Our target was a UspA domain-containing protein from Thermoplasmata, a member of the universal stress protein family; the sequence may be one domain of it: MKNIKRIIIPVDNSEVSKEVVEEGVYLAKVLGVNAKIITVNDTHQFISSVVLEDKLKKKTDAFLNDFKKIAEKFGVMIETQLITGKPADEIIKFVREDDLIIMAHHNRTKGLSGSIEKSVSREVVQRAPCSVLVLKSKT
Against it we had a minibinder of 66 residues, the first working design: EEYIVYFIDKYTDDEVEFIAKNVTLTPNDDGTLTATFDSEDGPVKVTIPANEPGARWTLKVKPRKR

Predicted structure:
């Protein structure tokens, strides 16, 4: 094996992340390597209360559990991890050279000025110490 | 008197909402916005980037009129 030892699947609470989990888990199974789902709660930008933090954590735990069940349907037992911080920064800190990251590139949303937003996947591709597979969103 | 405060992930359009009273919005010197309010589950204080392009999380406040 040259030299992918682990597949890392960054997710959020979106339909696109379901597709990424399915493809990532399938690839892990085919390659005979472990996979891990991570999500990054981007709360570093604000001082928050215990009430808000608890509510966000509960929502996060729920969607991580849903993705874990999807992996189990493919016959893969997978671990999940919640990380707090800036998404790209924390993904890059988490991964190693022998990882493969599989993630989505969201189509540009128009909500802000109509410009192309800097995406997490783009920054990860530029900065990660490992290979990155970027899936196109069907939705 | 009552408001709905939405805490929105612009990347996923997922949101957390609160029914809130005593909502105060305070712009800070660094360009962030601090919101404080009383929710059913206790007091909440949050500071976010104020309407910046590319900010992942945003806050919306609407009067509760139903």
């Amino acid at each position: 094996m040259k030299n992918i030892k682990r597949i890392i699947i960054p997710v959020d609470n979106s339909e696109v992340s379901k597709e990424v989990v399915e493809e990532g888990v399938y690839l892990a199974k085919v390659l005979g390597v472990n996979a891990k789902i991570i999500t990054v709660n981007d709360t570093h930008q604000f001082i928050s209360s215990v009430v808000l933090e608890d509510k966000l954590k509960k929502k996060t735990d729920a969607f991580l559990n849903d993705f874990k069940k999807i992996a189990e349907k493919f016959g893969v037992m997978i671990e999940t991890q919640l990380i707090t911080g800036k998404p790209a920064d924390e993904i890059i800190k988490f991964v190693r050279e022998d990882d493969l990251i599989i993630m989505a590139h969201h189509n540009r949303t128009k909500g802000l000025s109509g410009s192309i937003e800097k995406s997490v996947s783009r920054e990860v591709v530029q900065r990660a110490p490992c290979s990155v597979l970027v899936l196109k969103s069907k939705t | 008197e009552e408001y709905i405060v939405y805490f929105i992930d612009k990347y996923t359009d997922d949101e957390v909402e609160f029914i809130a009273k005593n909502v105060t919005l305070t712009p800070n010197d660094d360009g962030t916005l601090t919101a404080t309010f009383d929710s059913e589950d206790g007091p909440v204080k949050v500071t976010i980037p104020a309407n910046e392009p590319g900010a992942r999380w945003t806050l919306k406040v609407k009067p509760r009129k139903r």

Every structure and every outcome I'll describe was computed by a model, not measured at the bench, so whether any of these proteins really binds is unknown.

The site on the target combined a greasy patch with a polar rim. Phe46, Val51, Leu52 and Leu56 gave the grease, with Leu112 off to one side. Around them sat Asp12, Asn13, Gln45, Lys55 and Lys59. The binder covered this mostly with strands. Its Phe7, Val16, Phe18, Val44 and Val46 met the greasy patch, and its Asp14 paired with Lys59 and hydrogen-bonded to Asn13. Its Trp57 lay against Phe46 and Leu56, while Lys45 and Thr47 made backbone-to-backbone hydrogen bonds with the target's Ser49 and Ile47.

The first mutant carried Val16Trp, in the binder's second strand. It would seem that this change left affinity for the target lower, by prediction. Val16 had nestled against Lys55, Leu56 and Lys59 of the target. With Trp there, the model no longer placed the binder with confidence, so no new contacts could be read. Trp is much larger than Val, and probably didn't fit the space. The working design stayed as it was.

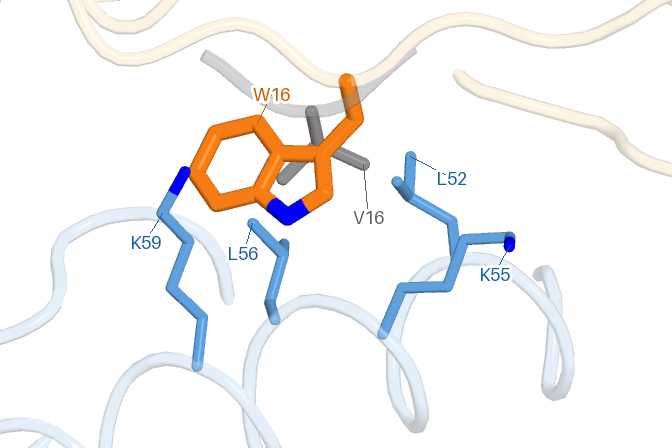
Val16Trp, with the old side chain in gray, the new one in orange, and the target's Leu52, Lys55, Leu56 and Lys59 in blue. Throughout, dashed lines are the polar contacts of just the one model drawn; the text goes by what most predictions agree on, which may be fewer bonds.

Next came Asp14Ser/Ser39Gln. This mutant's predicted grip on the target was looser than before. Asp14, in the second strand, had made a salt bridge with the target's Lys59 and a hydrogen bond to Asn13. Ser39, in a loop, had only brushed Val51. The mutant's pose was too uncertain to give contacts. Ser has no charge to offer Lys59, which may be part of the cost, though the two changes weren't separated. We kept the working design.

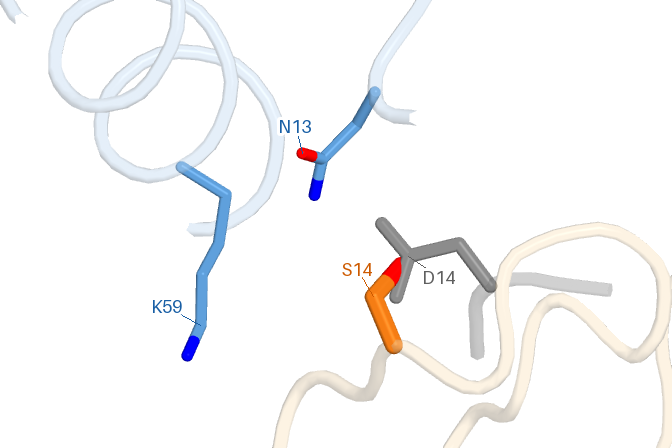
Asp14Ser beside the target's Asn13 and Lys59.

Then there was Phe18His/Ser39Arg. Versus the working design, this mutant was predicted to bind worse. Phe18, in the second strand, had covered the target's Val51, Leu52 and Lys55, and Ser39 was again the loop residue at the edge of Val51. Once more the model gave no pose we could trust. His is more polar than Phe and a poorer match for Val51 and Leu52, which probably hurt, but Arg39 may have contributed too. The working design was unchanged.

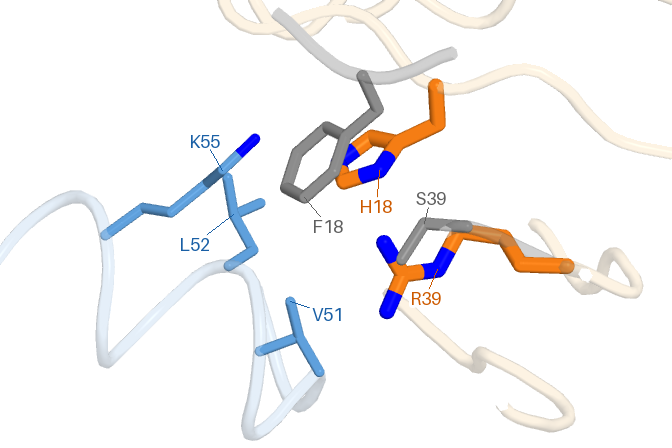
Phe18His and Ser39Arg near the target's Val51, Leu52 and Lys55.

The next mutant was Lys45Glu/Pro49Ala, one change in the fifth strand and one in the loop just after it. With the pair, the binder was expected to bind just as tightly. Position 45 held the target's Ser49 through a backbone-to-backbone hydrogen bond, and Glu45 kept it. Pro49 had rested on Gln45; Ala49 instead made a backbone-to-backbone hydrogen bond with that same residue, and the backbone of the binder's Arg56 added another. The charge reversal at 45 probably mattered little because that contact ran through the backbone. With no predicted gain, the pair wasn't carried forward.

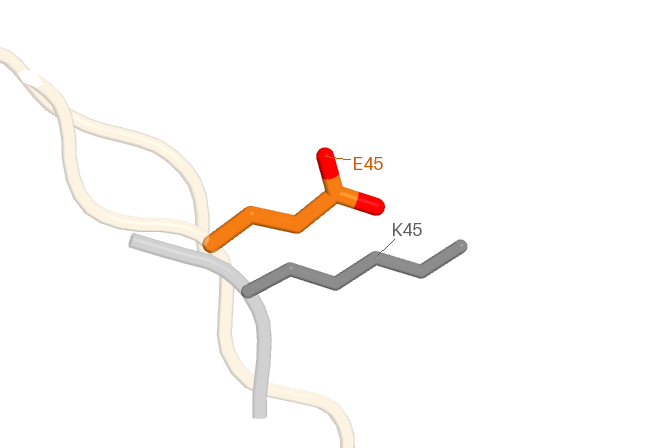
Lys45Glu, with no target residue close enough to be drawn.

After that we had Thr26Ile/Ile48Leu. When these changes were introduced, the modelled complex with the target was no different in strength. Position 26, in the third strand, had no steady contact with the target before or after. Position 48, in the fifth strand, lay against the target's Phe46 as Ile and still did as Leu. Those two side chains are equally greasy and equal in size, which likely explains the tie. Contacts from Lys10 to Leu112 and from Val16 to Lys59 dropped out, with no visible penalty. The working design stood.

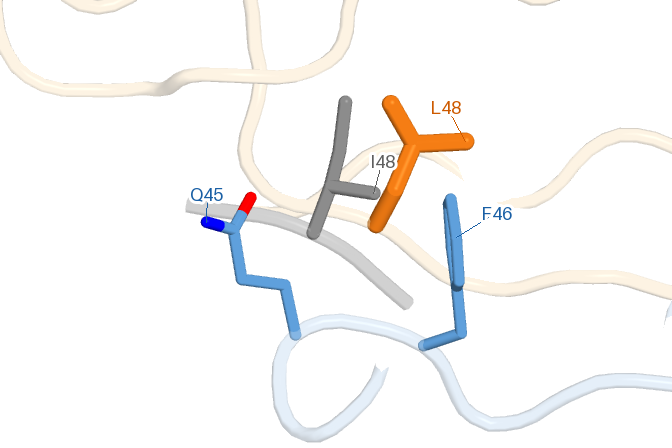
Ile48Leu beside the target's Gln45 and Phe46.

We tried Val44Thr/Pro53Thr; binding to the target dropped, per model. Val44, in the fifth strand, had sat against the target's Val51, and Pro53, in a loop, had just reached Leu112. The mutant's pose was not confident enough to show what replaced those contacts. Thr is close to Val in size but more polar, so a poorer match to Val51 is a reasonable guess, with the share of Pro53Thr unknown. Neither change was kept.

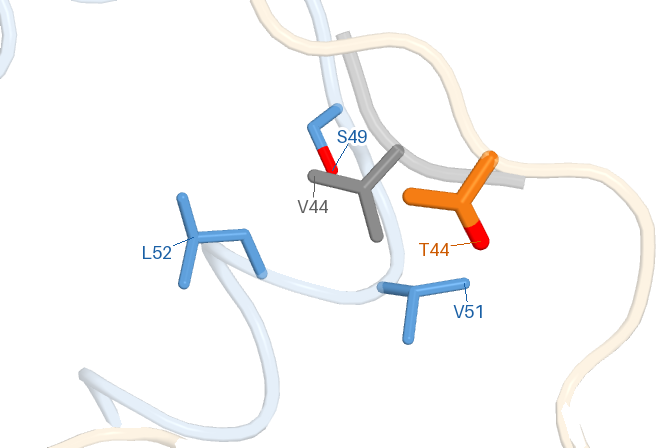
Val44Thr near the target's Ser49, Val51 and Leu52.

The Lys10Ile mutant came next, in a loop of the binder. It would seem that this change left affinity for the target where it was, by prediction. Lys10 had leaned on the target's Leu112, and Ile10 made no steady contact at all. The backbone hydrogen bond between the binder's Lys45 and the target's Ser49 also went missing. Since the outcome held, the Leu112 contact probably contributed little. Lys10 remained in the working design.

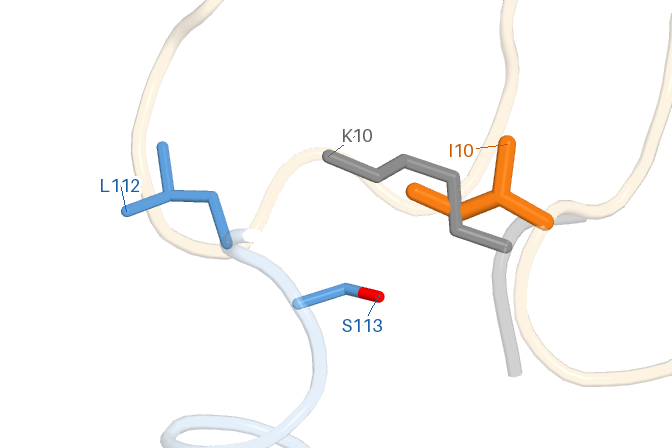
Lys10Ile near the target's Leu112 and Ser113.

At the same position we had Lys10Ala. This mutant's predicted grip on the target was no tighter or looser than before. The small Ala10 only grazed Lys110 and Leu112, where Lys10 had rested on Leu112, and the binder's Ile48 lost its contact with Phe46. Like Ile, Ala gave up the charge and most of the reach of Lys, and again that seemed to cost nothing. Lys10 stayed.

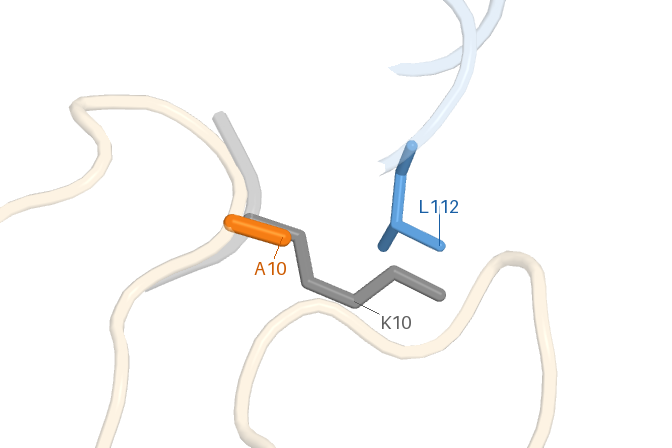
Lys10Ala near the target's Leu112.

Trp57Tyr followed, in the sixth strand. Versus the working design, this mutant was predicted to bind better. Trp57 had covered the target's Phe46 and Leu56; Tyr57 kept Phe46 and exchanged Leu56 for Gln45. Elsewhere, the binder's Asp41 picked up a salt bridge with Lys55 and Val16 reached Leu52, while Lys10 let go of Leu112 and Val46 let go of Phe46. Tyr is smaller than Trp but still aromatic, so it could plausibly stay on Phe46 and suit polar Gln45 as well. This mutant became the working design.

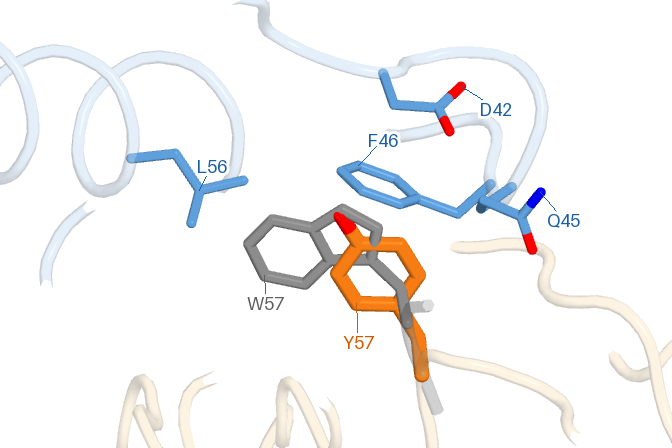
Trp57Tyr among the target's Asp42, Gln45, Phe46 and Leu56.

On that background came Thr12Ile/Ala55His, both in loops. With these changes, the binder was expected to bind more tightly. The contacts don't tell us why. Thr12 had touched the target's Asp12, and Ile12 touched the same residue. Position 55 had no steady contact as Ala, and none as His. We can't say which change helped, but both went forward in the new working design.

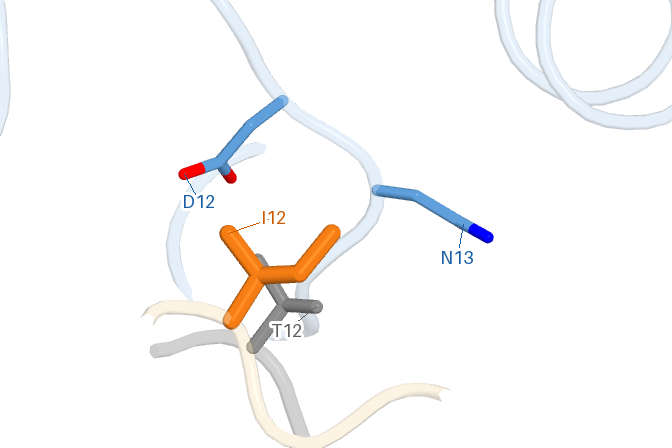
Thr12Ile beside the target's Asp12 and Asn13.

The next mutant was Asp41Leu/Arg56Phe, again two loop positions. When these changes were introduced, the modelled complex with the target was far weaker. Asp41 had held its salt bridge with the target's Lys55, and Arg56 had sat at the margin of Asp42 and Gln45. The new pose couldn't be relied on for contacts. Leu can't pair with a Lys, so losing the charge may have played a part, but Phe56 is an equally open suspect. The working design was kept.

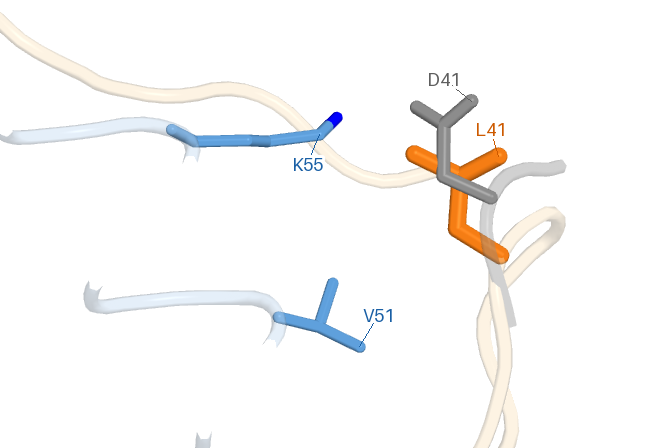
Asp41Leu near the target's Val51 and Lys55.

Val16Ala/Val46Ala was next, in the second and fifth strands. We tried it; binding to the target dropped by a large margin, per model. Val16 had been touching the target's Leu52, Lys55, Leu56 and Lys59, and Val46 had been touching Ser48 and Leu52. With both trimmed to Ala, the binder was no longer placed confidently. Ala has less greasy surface than Val, so this was probably lost contact on two strands at once. Both Val residues stayed.

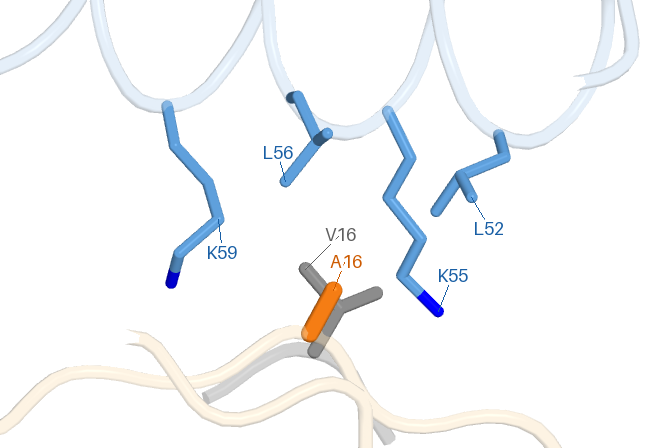
Val16Ala beside the target's Leu52, Lys55, Leu56 and Lys59.

Then Asp14Ile, on its own. It would seem that this change left affinity for the target lower, by prediction. Asp14 had its hydrogen bond to Asn13 and its salt bridge with Lys59; Ile14 lay against Lys59 and Phe63 instead. The binder's Ile12 and Asp13 gained backbone hydrogen bonds with Asn13, but the backbone bond from Lys45 to Ser49 disappeared. On this background, the greasy contact with Phe63 apparently didn't repay the lost charge pair. Asp14 remained.

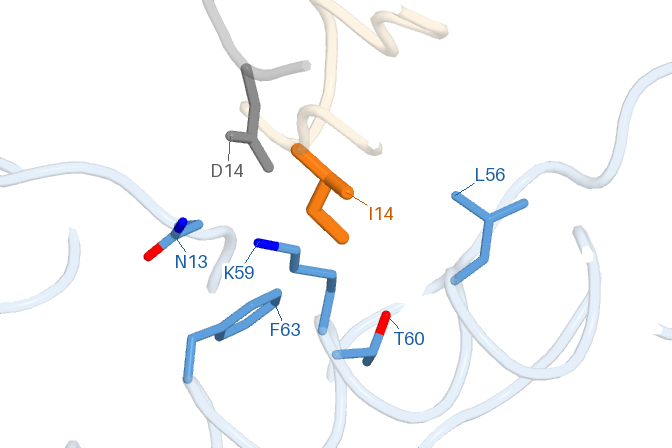
Asp14Ile among the target's Asn13, Leu56, Lys59, Thr60 and Phe63.

Phe7Gln/Phe18Gly came next, on the first and second strands. This mutant's predicted grip on the target was far looser than before. Phe7 had covered the target's Phe46 and Leu52, and Phe18 had covered Leu52 and Lys55. The model found no dependable arrangement for the mutant. Gln is polar and Gly has no side chain to speak of, so the likely cause was the loss of two aromatic groups from the greasy patch. The working design was untouched.

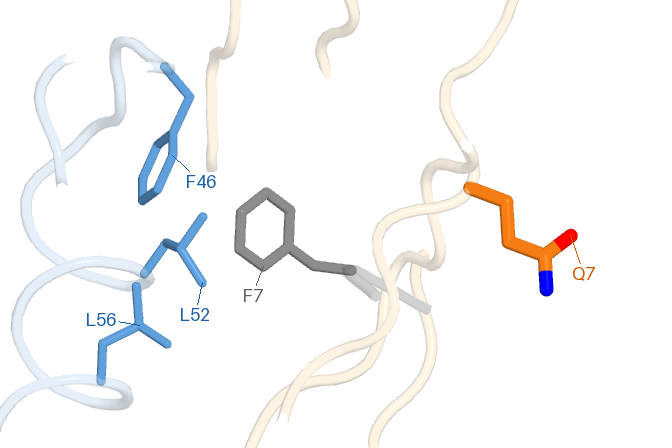
Phe7Gln laid onto the earlier design's pose, near the target's Phe46, Leu52 and Leu56.

We saw position 7 again in Phe7His/Glu15Leu. Versus the working design, this mutant was predicted to bind far worse. Phe7 was still the residue over the target's Phe46 and Leu52, while Glu15, in the second strand, only skirted Lys59. Again no reliable contacts came out. His is aromatic but more polar than Phe, which probably suits that greasy spot poorly, though Glu15Leu also removed a negative charge near Lys59. Neither change was carried on.

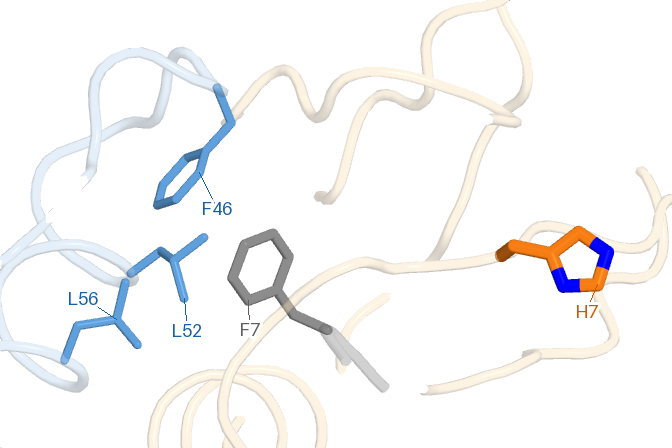
Phe7His laid onto the earlier design's pose, near the target's Phe46, Leu52 and Leu56.

Next, Lys10Leu/Asp14Ile, which returned to two familiar positions. With this pair, the binder was expected to bind more tightly. Leu10 made only a marginal approach to the target's Ser113. Ile14 gave up the bonds to Asn13 and Lys59 and settled against Asn13, Leu56 and Phe63. The binder's Asp9 gained a hydrogen bond to Asn41, and Tyr11 came to rest on Asn41 and Asp42. Asp14Ile alone had been predicted worse on this same background, so adding Leu10 made the difference, perhaps by letting the greasy Ile14 settle better. The pair entered the working design.

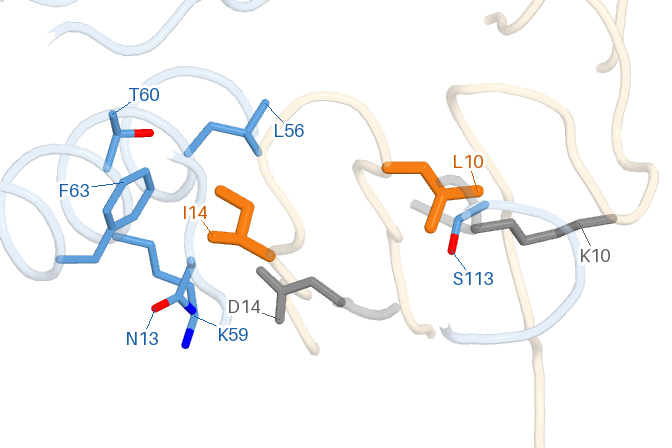
Asp14Ile and Lys10Leu near the target's Asn13, Leu56, Lys59, Thr60, Phe63 and Ser113.

Tyr11Asn/Arg56Val followed, both in loops. When these changes were introduced, the modelled complex with the target was tighter. Tyr11 had lain across the target's Asn41, Asp42 and Pro87; Asn11 made a hydrogen bond to Asn41 instead. Arg56 had no steady contact, and Val56 just met Gln45. The binder's Asp41 lost its salt bridge with Lys55, yet the prediction still improved. A small polar side chain facing polar Asn41 is a plausible reason, but the two changes weren't tested apart. Both were kept.

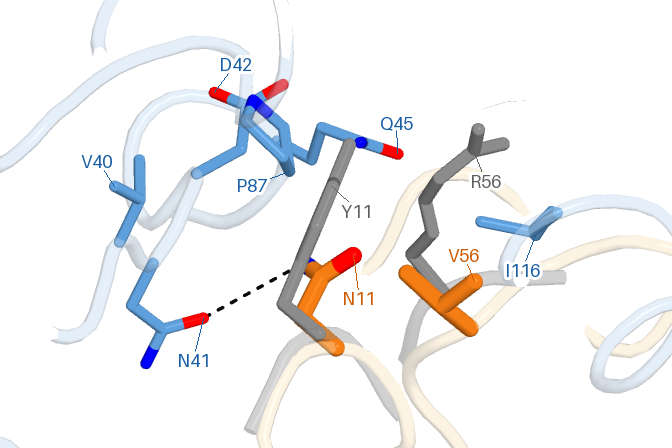
Tyr11Asn and Arg56Val among the target's Val40, Asn41, Asp42, Gln45, Pro87 and Ile116.

That was the last mutant, and it was the best of the series, predicted to bind far more tightly than the starting design: EEYIVYFIDLNIDIEVEFIAKNVTLTPNDDGTLTATFDSEDGPVKVTIPANEPGHVYTLKVKPRKR

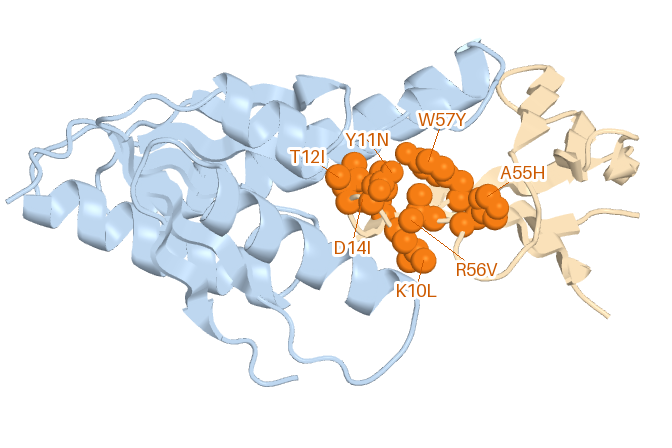
The whole final complex, with the target in pale blue, the binder in pale orange, and the side chains that differ from the start as orange spheres.

So what did this target seem to want? For the greasy patch around Phe46, Leu52 and Leu56, the predictions favored Phe at binder positions 7 and 18, and Val at 16, 44 and 46. Trp at 16 was predicted worse by itself. The polar or smaller replacements at the other positions also fared worse, but always alongside a second change, so their separate costs are uncertain.

At position 57, the predictions favored Tyr over Trp, and that change was tested alone. In the final model Tyr57 hydrogen-bonded to the target's Asn41 and to the backbone of Asp42, while still covering Gln45 and Phe46. Asn41 also took hydrogen bonds from Asp9 and Asn11, so small polar side chains look suitable there.

Position 14 depended on its surroundings. Asp suited Lys59 and Asn13 in the earlier designs, and Ile was favored only together with Leu10. Position 10 itself was forgiving: Ile and Ala there changed nothing. Position 45 seemed to work through its backbone, so its side chain looked open to change.

The predictions advise against putting polar groups over the greasy patch, trimming its Val residues, or crowding position 16. They're less clear about Asp41: replacing it along with Arg56 was predicted to be very costly, yet its salt bridge with Lys55 was later lost in a mutant that improved.